# Fitting a nanobody to a phage glutaredoxin

A surface that mixes hydrophobic side chains with lysine, arginine and loop backbone poses a chemical problem: a binder must cover the nonpolar parts without leaving polar groups stranded. The GrxC glutaredoxin-family protein of an uncultured Caudovirales phage presented such a site to a nanobody, which was mutated stepwise, each variant being compared with the best design so far, the incumbent. All structures and binding outcomes here were computed, not measured.

Target sequence: MTYTIYGRSGCQPCQQAKALLESKGEEFKYMDVLDLPKEELGDFLSKGFKTVPQIFWEETHIGGLDALKQRINKEI

Starting nanobody: QVQLVESGGGLVQAGGSLRLSCAASGFTLSDKYVHWYRQAPGKEREWVAAILVIYGITHYADSVKGRFTISRDNAKNTVYLQMNSLKPEDTAVYYCNVGEPLPPPGSPDYWGQGTQVTVSS

Predicted starting complex, target first:
């Protein structure tokens, strides 16, 4: 079971999401949206996501950094 | 200096066509997400179309699908909006907007000054 962070370079909230998961020992994948294959980026945009980060737990969309903070801090 | 200049607006009869241009100077469009918006008098600004310039991935509002086509010319650092089968409801000031694709929240974007499109019945 793992998290997936969709982020990009130059995104401070994306780095904060990585750091939060690392600090809790959680496993995650980090996907730079600008490195995605064209088809995958098109699909991502078609879902209406306008900003990064966008964070998933397995297939479930959690949201951005604030949503991750709420999820992780509740599990203390 | 960063500038966006829209052009190609004008007066046209219903059923007619216009092509708008959004030319950038001081930066390159090739890695940007370019949008067209429009605003009619007394109404809120409405999103029309977008292109992720590097890949040519396009999206359209339902109200313009099949009539408008967004395209690019990277050599001229310009994005176009081809507007066909124009209706009086398309009358508005048209703006181009340029930003990074999928930016962090609160990231800056750039707007042109707008170009008037008037469609007479």
């Amino acid at each position: 079971m793992t998290y997936t962070i969709y982020g990009r370079s130059g995104c401070q909230p994306c780095q904060q999401a990585k750091a939060l998961l690392e600090s809790k020992g959680e496993e995650f994948k980090y996907m730079d949206v600008l490195d995605l294959p064209k088809e995958e980026l098109g699909d991502f945009l078609s879902k209406g996501f306008k900003t990064v980060p966008q964070i998933f737990w397995e297939e479930t969309h959690i949201g951005g950094l604030d949503a991750l903070k709420q999820r992780i801090n509740k599990e203390i | 200096q960063v500038q966006l200049v829209e052009s190609g607006g004008g007066l046209v009869q219903a059923g007619g066509s216009l092509r708008l241009s959004c030319a950038a100077s001081g930066f390159t469009l090739s890695d940007k997400y370019v949008h067209w918006y429009r605003q009619a008098p007394g109404k809120e600004r409405e999103w029309v179309a977008a292109i992720l310039v590097i890949y040519g991935i396009t999206h359209y509002a339902d109200s313009v699908k099949g009539r408008f086509t967004i395209s690019r010319d990277n050599a001229k650092n310009t994005v176009y909006l081809q507007m066909n089968s124009l209706k009086p409801e398309d009358t508005a000031v048209y703006y181009c907007n340029v930003g990074e694709p999928l930016p962090p929240p609160g990231s800056p974007d750039y707007w042109g000054q707008g170009t008037q499109v008037t469609v007479s019945s």

Residues are numbered sequentially along each chain, without an antibody numbering scheme. Initially, the nanobody's CDR1 and CDR2 lay against the target helix around L41 and L45, while CDR3 reached toward target R8, P13 and the loop from F49 to V52.

## Step 1: Y33I/E100I

The pair Y33I/E100I was predicted to be advantageous and became the incumbent. In CDR1, Y33 had rested on target L45, which isoleucine only grazed, and binder L52 now met that leucine. In CDR3, a salt bridge from E100 to target R8 gave way to nonpolar contact with the same arginine. The ion pair was evidently dispensable here, although neither mutation could be credited alone.

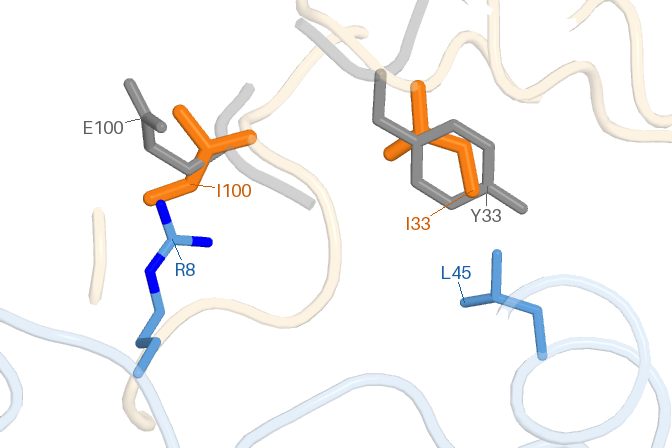
E100I and Y33I beside target R8 and L45, with old side chains gray, new ones orange and target residues blue. The close-ups each come from a single predicted structure, whose polar contacts are dashed; the text goes by what most predictions agree on, which may be fewer bonds.

## Step 2: L102F

Predicted affinity was higher with L102F, which was kept. This CDR3 leucine had lain against target V33, F44, L45, K50 and T51. Phenylalanine gave up T51 but added L34, L41 and F49, suggesting that a broad ring filled the hydrophobic hollow more completely. Nearby, binder I57 shifted from target G42 to L41, and binder L52 left target L45.

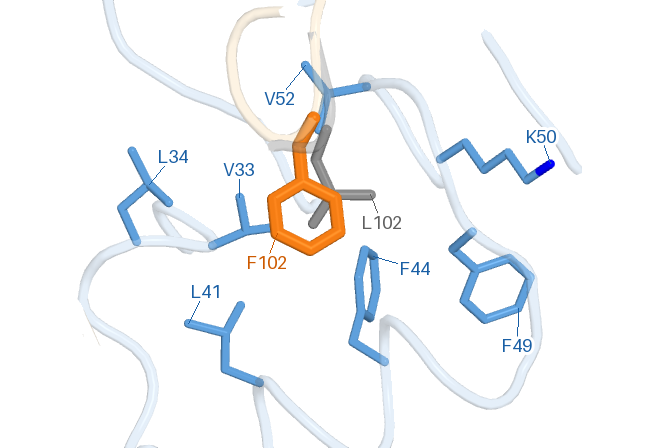
L102F among target V33, L34, L41, F44, F49, K50 and V52.

## Step 3: Y55R/H59G

The CDR2 combination Y55R/H59G ranked higher and was carried forward. Y55 had leaned on target K38 and L41. Arginine kept the L41 contact and hydrogen-bonded to the backbone of target L34 and L36, a role suited to its long reach and donor-rich tip.

Glycine largely surrendered the contacts of H59 with target L45 and S46, but binder framework residue W47 settled against L45, S46 and G48, perhaps using the freed space. Binder L52 lost target L41, and binder F102 lost target F49 and K50. The two mutations' contributions could not be separated.

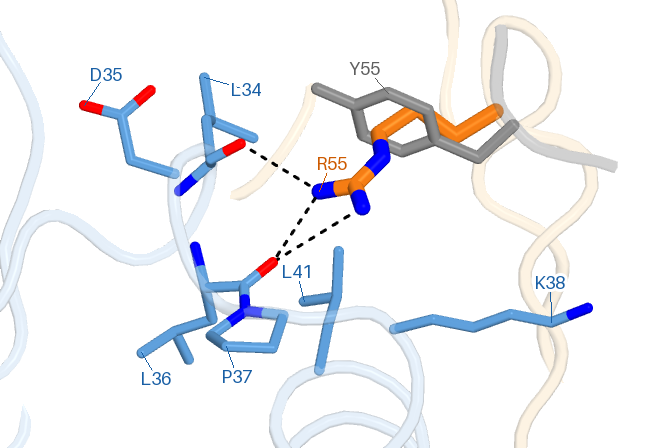
Y55R with target L34, D35, L36, P37, K38 and L41.

## Step 4: P105F

P105F was predicted to diminish binding and was dropped. The CDR3 proline had sat against target T51, whereas phenylalanine scarcely reached it. The larger ring found no new partner, and the loop may also have missed proline's rigidity.

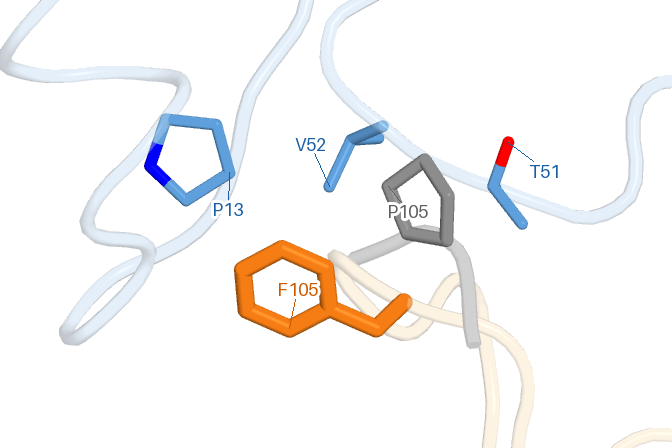
P105F near target P13, T51 and V52.

## Step 5: P103Y

With P103Y, the design ranked lower, so the incumbent stood. Tyrosine preserved this CDR3 position's main-chain hydrogen bond to the backbone of target V52 and added contact with T51, while binder Y37 met target K50. These gains did not explain the decline; possibly proline had held the loop in a suitable shape.

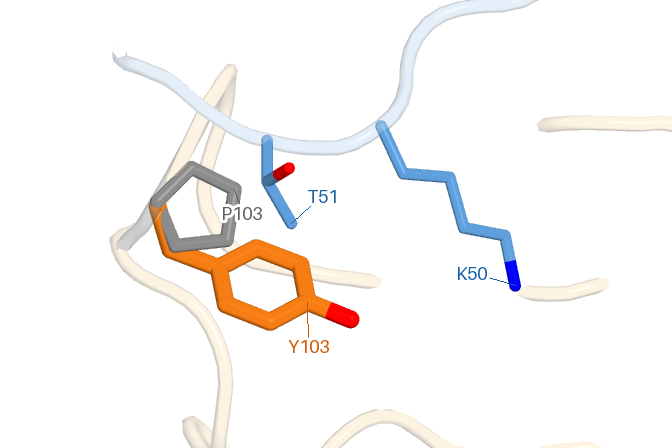
P103Y alongside target K50 and T51.

## Step 6: N97W

N97W was predicted to be damaging and was discarded. At the base of CDR3, asparagine had hydrogen-bonded to target K50, which tryptophan merely pressed against. Binder Y37 supplied a substitute hydrogen bond, but binder D109 lost its salt bridge to K50 and binder F102 lost target L41. The bulky indole probably disrupted a polar arrangement suited to the lysine's charge.

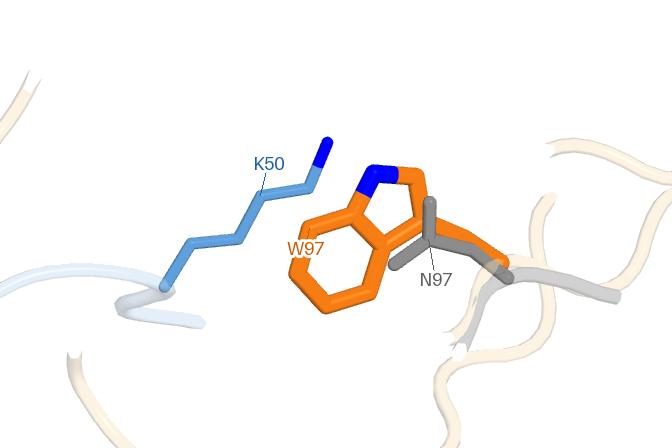
N97W next to target K50.

## Step 7: I33T

I33T was predicted to boost binding and entered the incumbent. Isoleucine had only brushed target L45, and threonine made no lasting target contact. Binder L52 regained target L41, while binder P104 lost target C11. Any benefit was presumably indirect, with a smaller, more polar residue letting its neighbors settle.

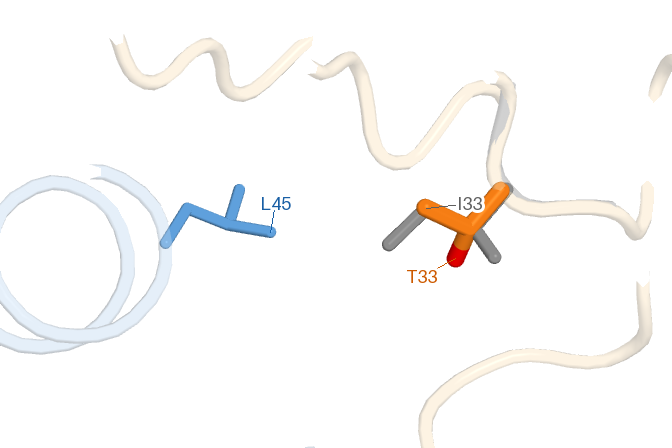
I33T and target L45.

## Step 8: L52M/P103R

Predicted affinity was far lower for L52M/P103R, and neither mutation was retained. In CDR2, methionine contacted target L41 as leucine had. R103 kept the backbone bond to target V52, added another to K50 and touched T51, but brought positive charge close to K50. Binder N97 lost its hydrogen bond to that lysine, and CDR3 contacts rearranged. Charge repulsion and loss of proline were plausible causes, though this pair alone could not assign blame.

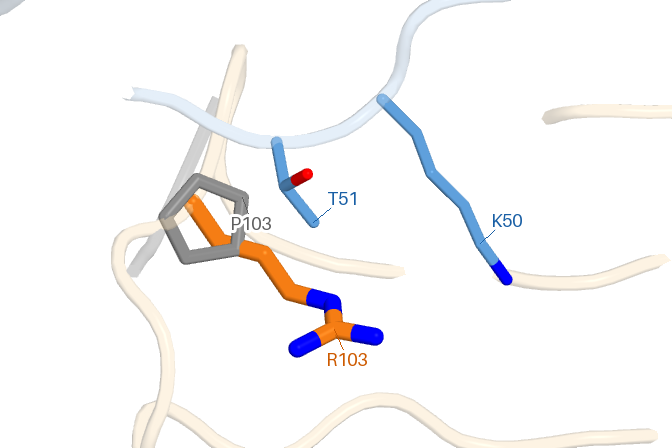
P103R beside target K50 and T51.

## Step 9: T58S/I100T

T58S/I100T was predicted to be tolerated, ranking about level with the incumbent, which stayed. Threonine and serine at CDR2 position 58 both skimmed target G42 and L45. By now I100 had little contact with target R8, and threonine had little too. Binder F102 lost target L41 without evident cost. Both mutated positions appeared peripheral.

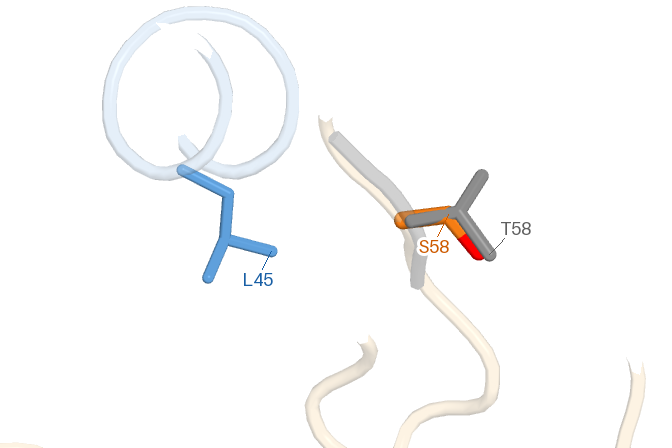
T58S near target L45.

## Step 10: L52Y

L52Y left predicted affinity essentially unchanged and was not adopted. Tyrosine kept leucine's contact with target L41 and extended to L34, but binder R55 lost its hold on L41. The gain and loss may have cancelled.

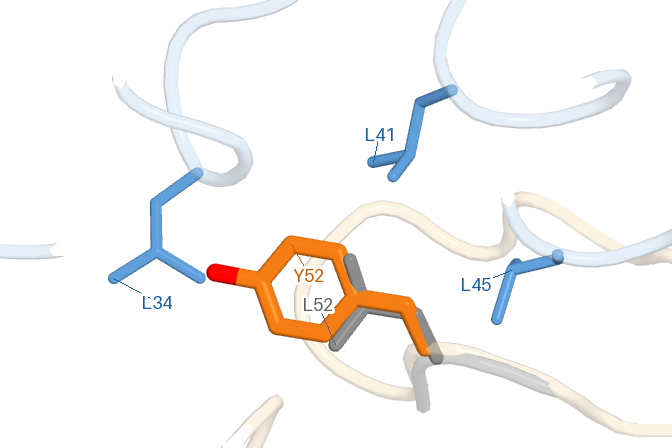
L52Y with target L34, L41 and L45.

## Step 11: F102M

The F102M variant ranked lower, so phenylalanine remained. The ring had spanned target V33, L34, L41, F44, L45 and V52. Methionine retained F44 and V52 but otherwise turned to F49 and K50. Binder P101 picked up target L34, while binder L52 lost target L41. Like leucine earlier, this aliphatic chain seemed to cover the helical side of the hollow less well.

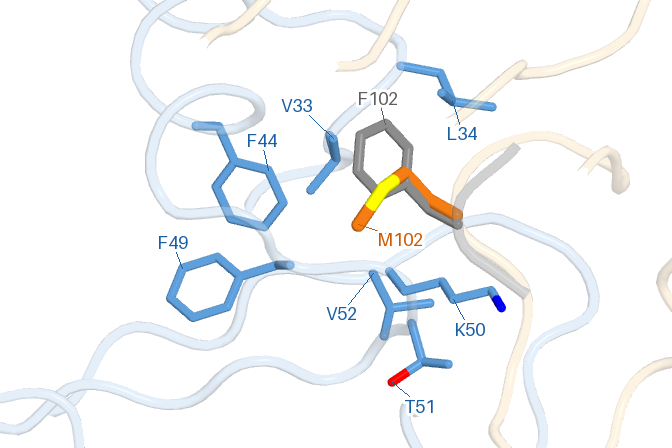
F102M amid target V33, L34, F44, F49, K50, T51 and V52.

## Step 12: L52F/D109Y

Together, L52F/D109Y were predicted to diminish binding and were set aside. F52 behaved as tyrosine had, touching target L34 and L41 while binder R55 lost L41. In CDR3, Y109 replaced the salt bridge to target K50 with nonpolar contact and a hydrogen bond to its backbone; binder Y37 also met the lysine. Because L52Y had been neutral, the lost charge pair was the likelier cause, although D109Y was not tested alone.

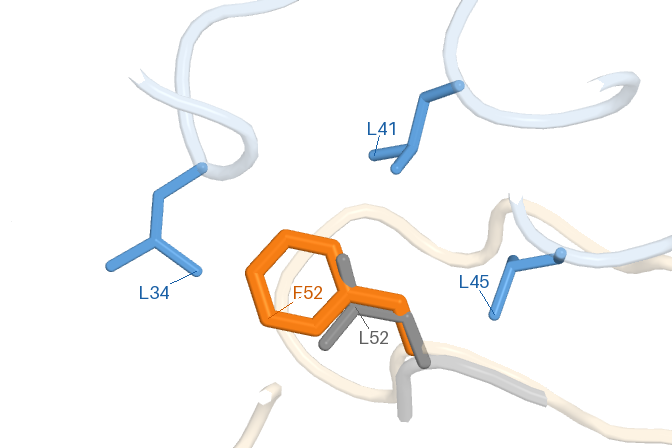
L52F with target L34, L41 and L45.

## Step 13: L52M

On its own, L52M ranked about the same as the incumbent, and leucine was kept. Methionine traded firm contact with target L41 for glancing contacts with L34, L41 and L45, and binder F102 lost target L34. This neutrality pointed to P103R as the main source of the large decline in step 8.

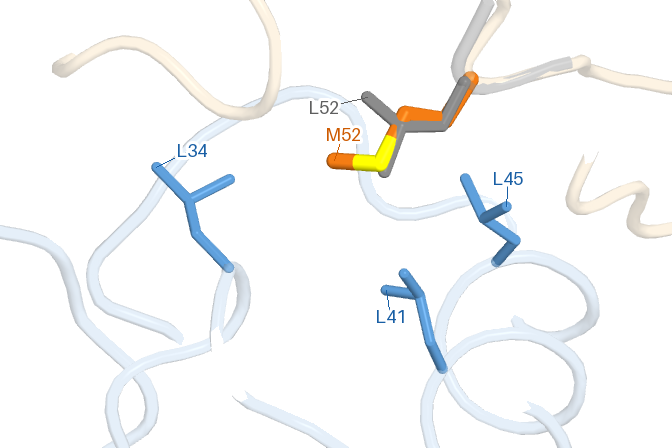
L52M facing target L34, L41 and L45.

## Step 14: H35W

Predicted affinity was higher with H35W, which joined the incumbent. The CDR1 histidine had contacted only target K50. Tryptophan kept that contact and spread across L45, G48 and F49, apparently covering the junction of helix and loop with its broad face. Binder W47 ceded target L45, and binder P104 recovered target C11.

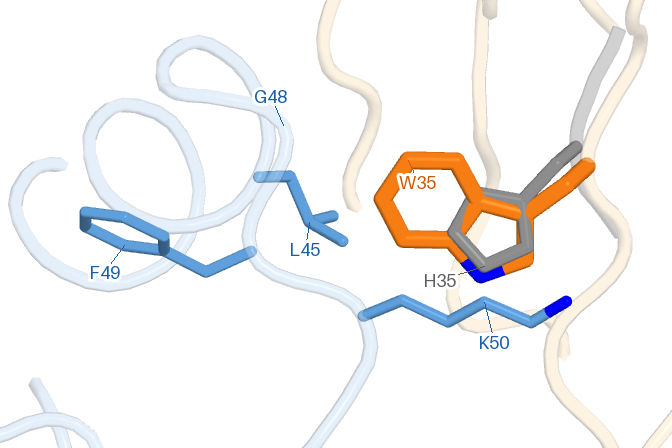
H35W against target L45, G48, F49 and K50.

## Step 15: I57L

I57L was predicted to be damaging and was not kept. Leucine preserved this CDR2 residue's contacts with target K38 and L41 and added L45, while binder W47 reached target K47. However, binder R55 lost both its contact with target L41 and its hydrogen bonds to the backbone of L34 and L36. Moving the side chain's branch point may have unsettled the neighboring arginine.

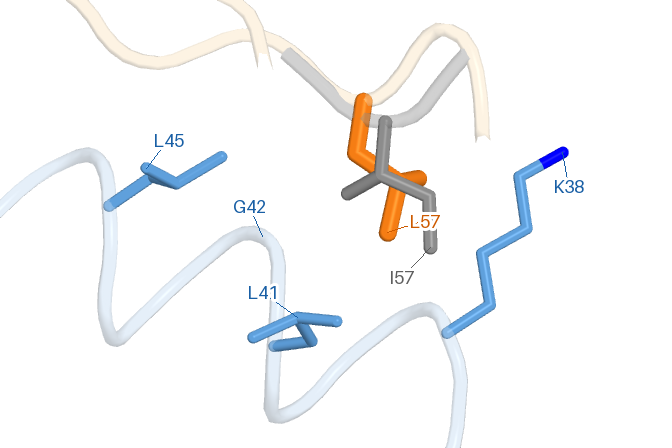
I57L near target K38, L41, G42 and L45.

## Step 16: I57L/G59I

The double mutation I57L/G59I ranked far lower, leaving the incumbent in place. L57 touched target G42 as well as K38 and L41, and I59 bore on target G42 and L45, which glycine had hardly met. Meanwhile, binder W35 lost target G48 and F49, and binder W47 lost G48. The decline exceeded that of I57L alone, suggesting that bulk at position 59 held the tryptophans away from the target loop.

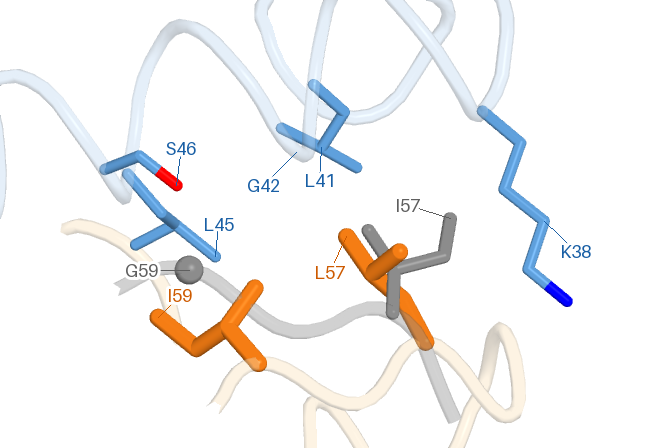
I57L and G59I along target K38, L41, G42, L45 and S46.

## Step 17: P101T

Predicted affinity was lower with P101T, so the proline stayed. Threonine maintained the hydrogen bond from this CDR3 position's backbone to target R8, and binder L52 gained target L45. Yet binder R55 again lost its contact with target L41 and its bonds to the L34 and L36 backbone. A more flexible CDR3 may have disturbed the seating of CDR2.

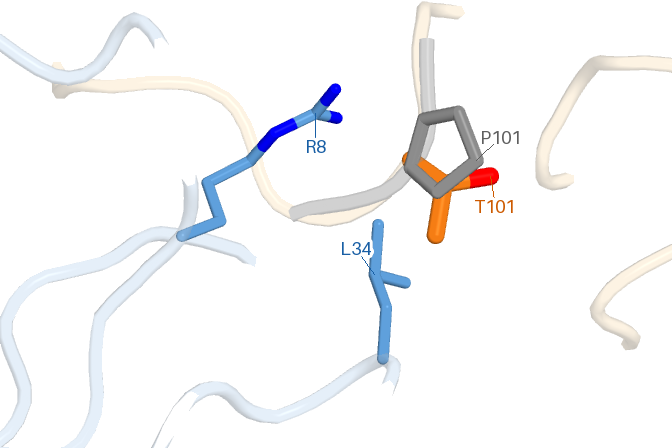
P101T with target R8 and L34.

## What this target wants from a binder

The best design was the incumbent from step 14, carrying Y33T/H35W/Y55R/H59G/E100I/L102F. It ranked far higher than the starting nanobody, and its interface was predicted with confidence.

Final nanobody: QVQLVESGGGLVQAGGSLRLSCAASGFTLSDKTVWWYRQAPGKEREWVAAILVIRGITGYADSVKGRFTISRDNAKNTVYLQMNSLKPEDTAVYYCNVGIPFPPPGSPDYWGQGTQVTVSS

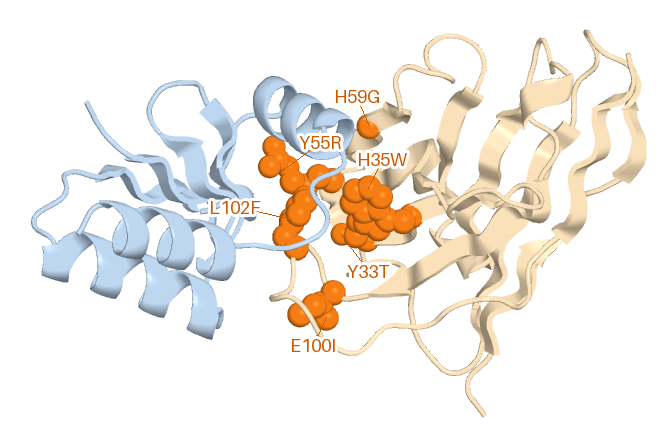
The final complex, with the target pale blue, the binder pale orange and side chains differing from the start shown as orange spheres.

The predictions favored aromatic side chains at two binder positions: F102 in the hollow formed by target V33, L34, L41, F44 and L45, and W35 across target L45 through K50. In CDR2, they favored R55 bonding to the backbone of target L34 and L36, isoleucine at 57 against target K38 and L41, and glycine at 59, which seemed to leave room for the binder's tryptophans.

Target K50 was best served in these models by a hydrogen bond from binder N97 and a salt bridge from binder D109. Binder prolines 101, 103 and 105 were worth preserving, respectively meeting target R8, the V52 backbone and T51. Binder position 33 favored threonine over isoleucine, position 52 accepted leucine, methionine or tyrosine, and positions 58 and 100 appeared permissive.

The predictions argued against positive charge beside target K50, aromatic replacements for its polar partners, bulk at binder position 59, and added contacts that came at the cost of binder R55's hydrogen bonds.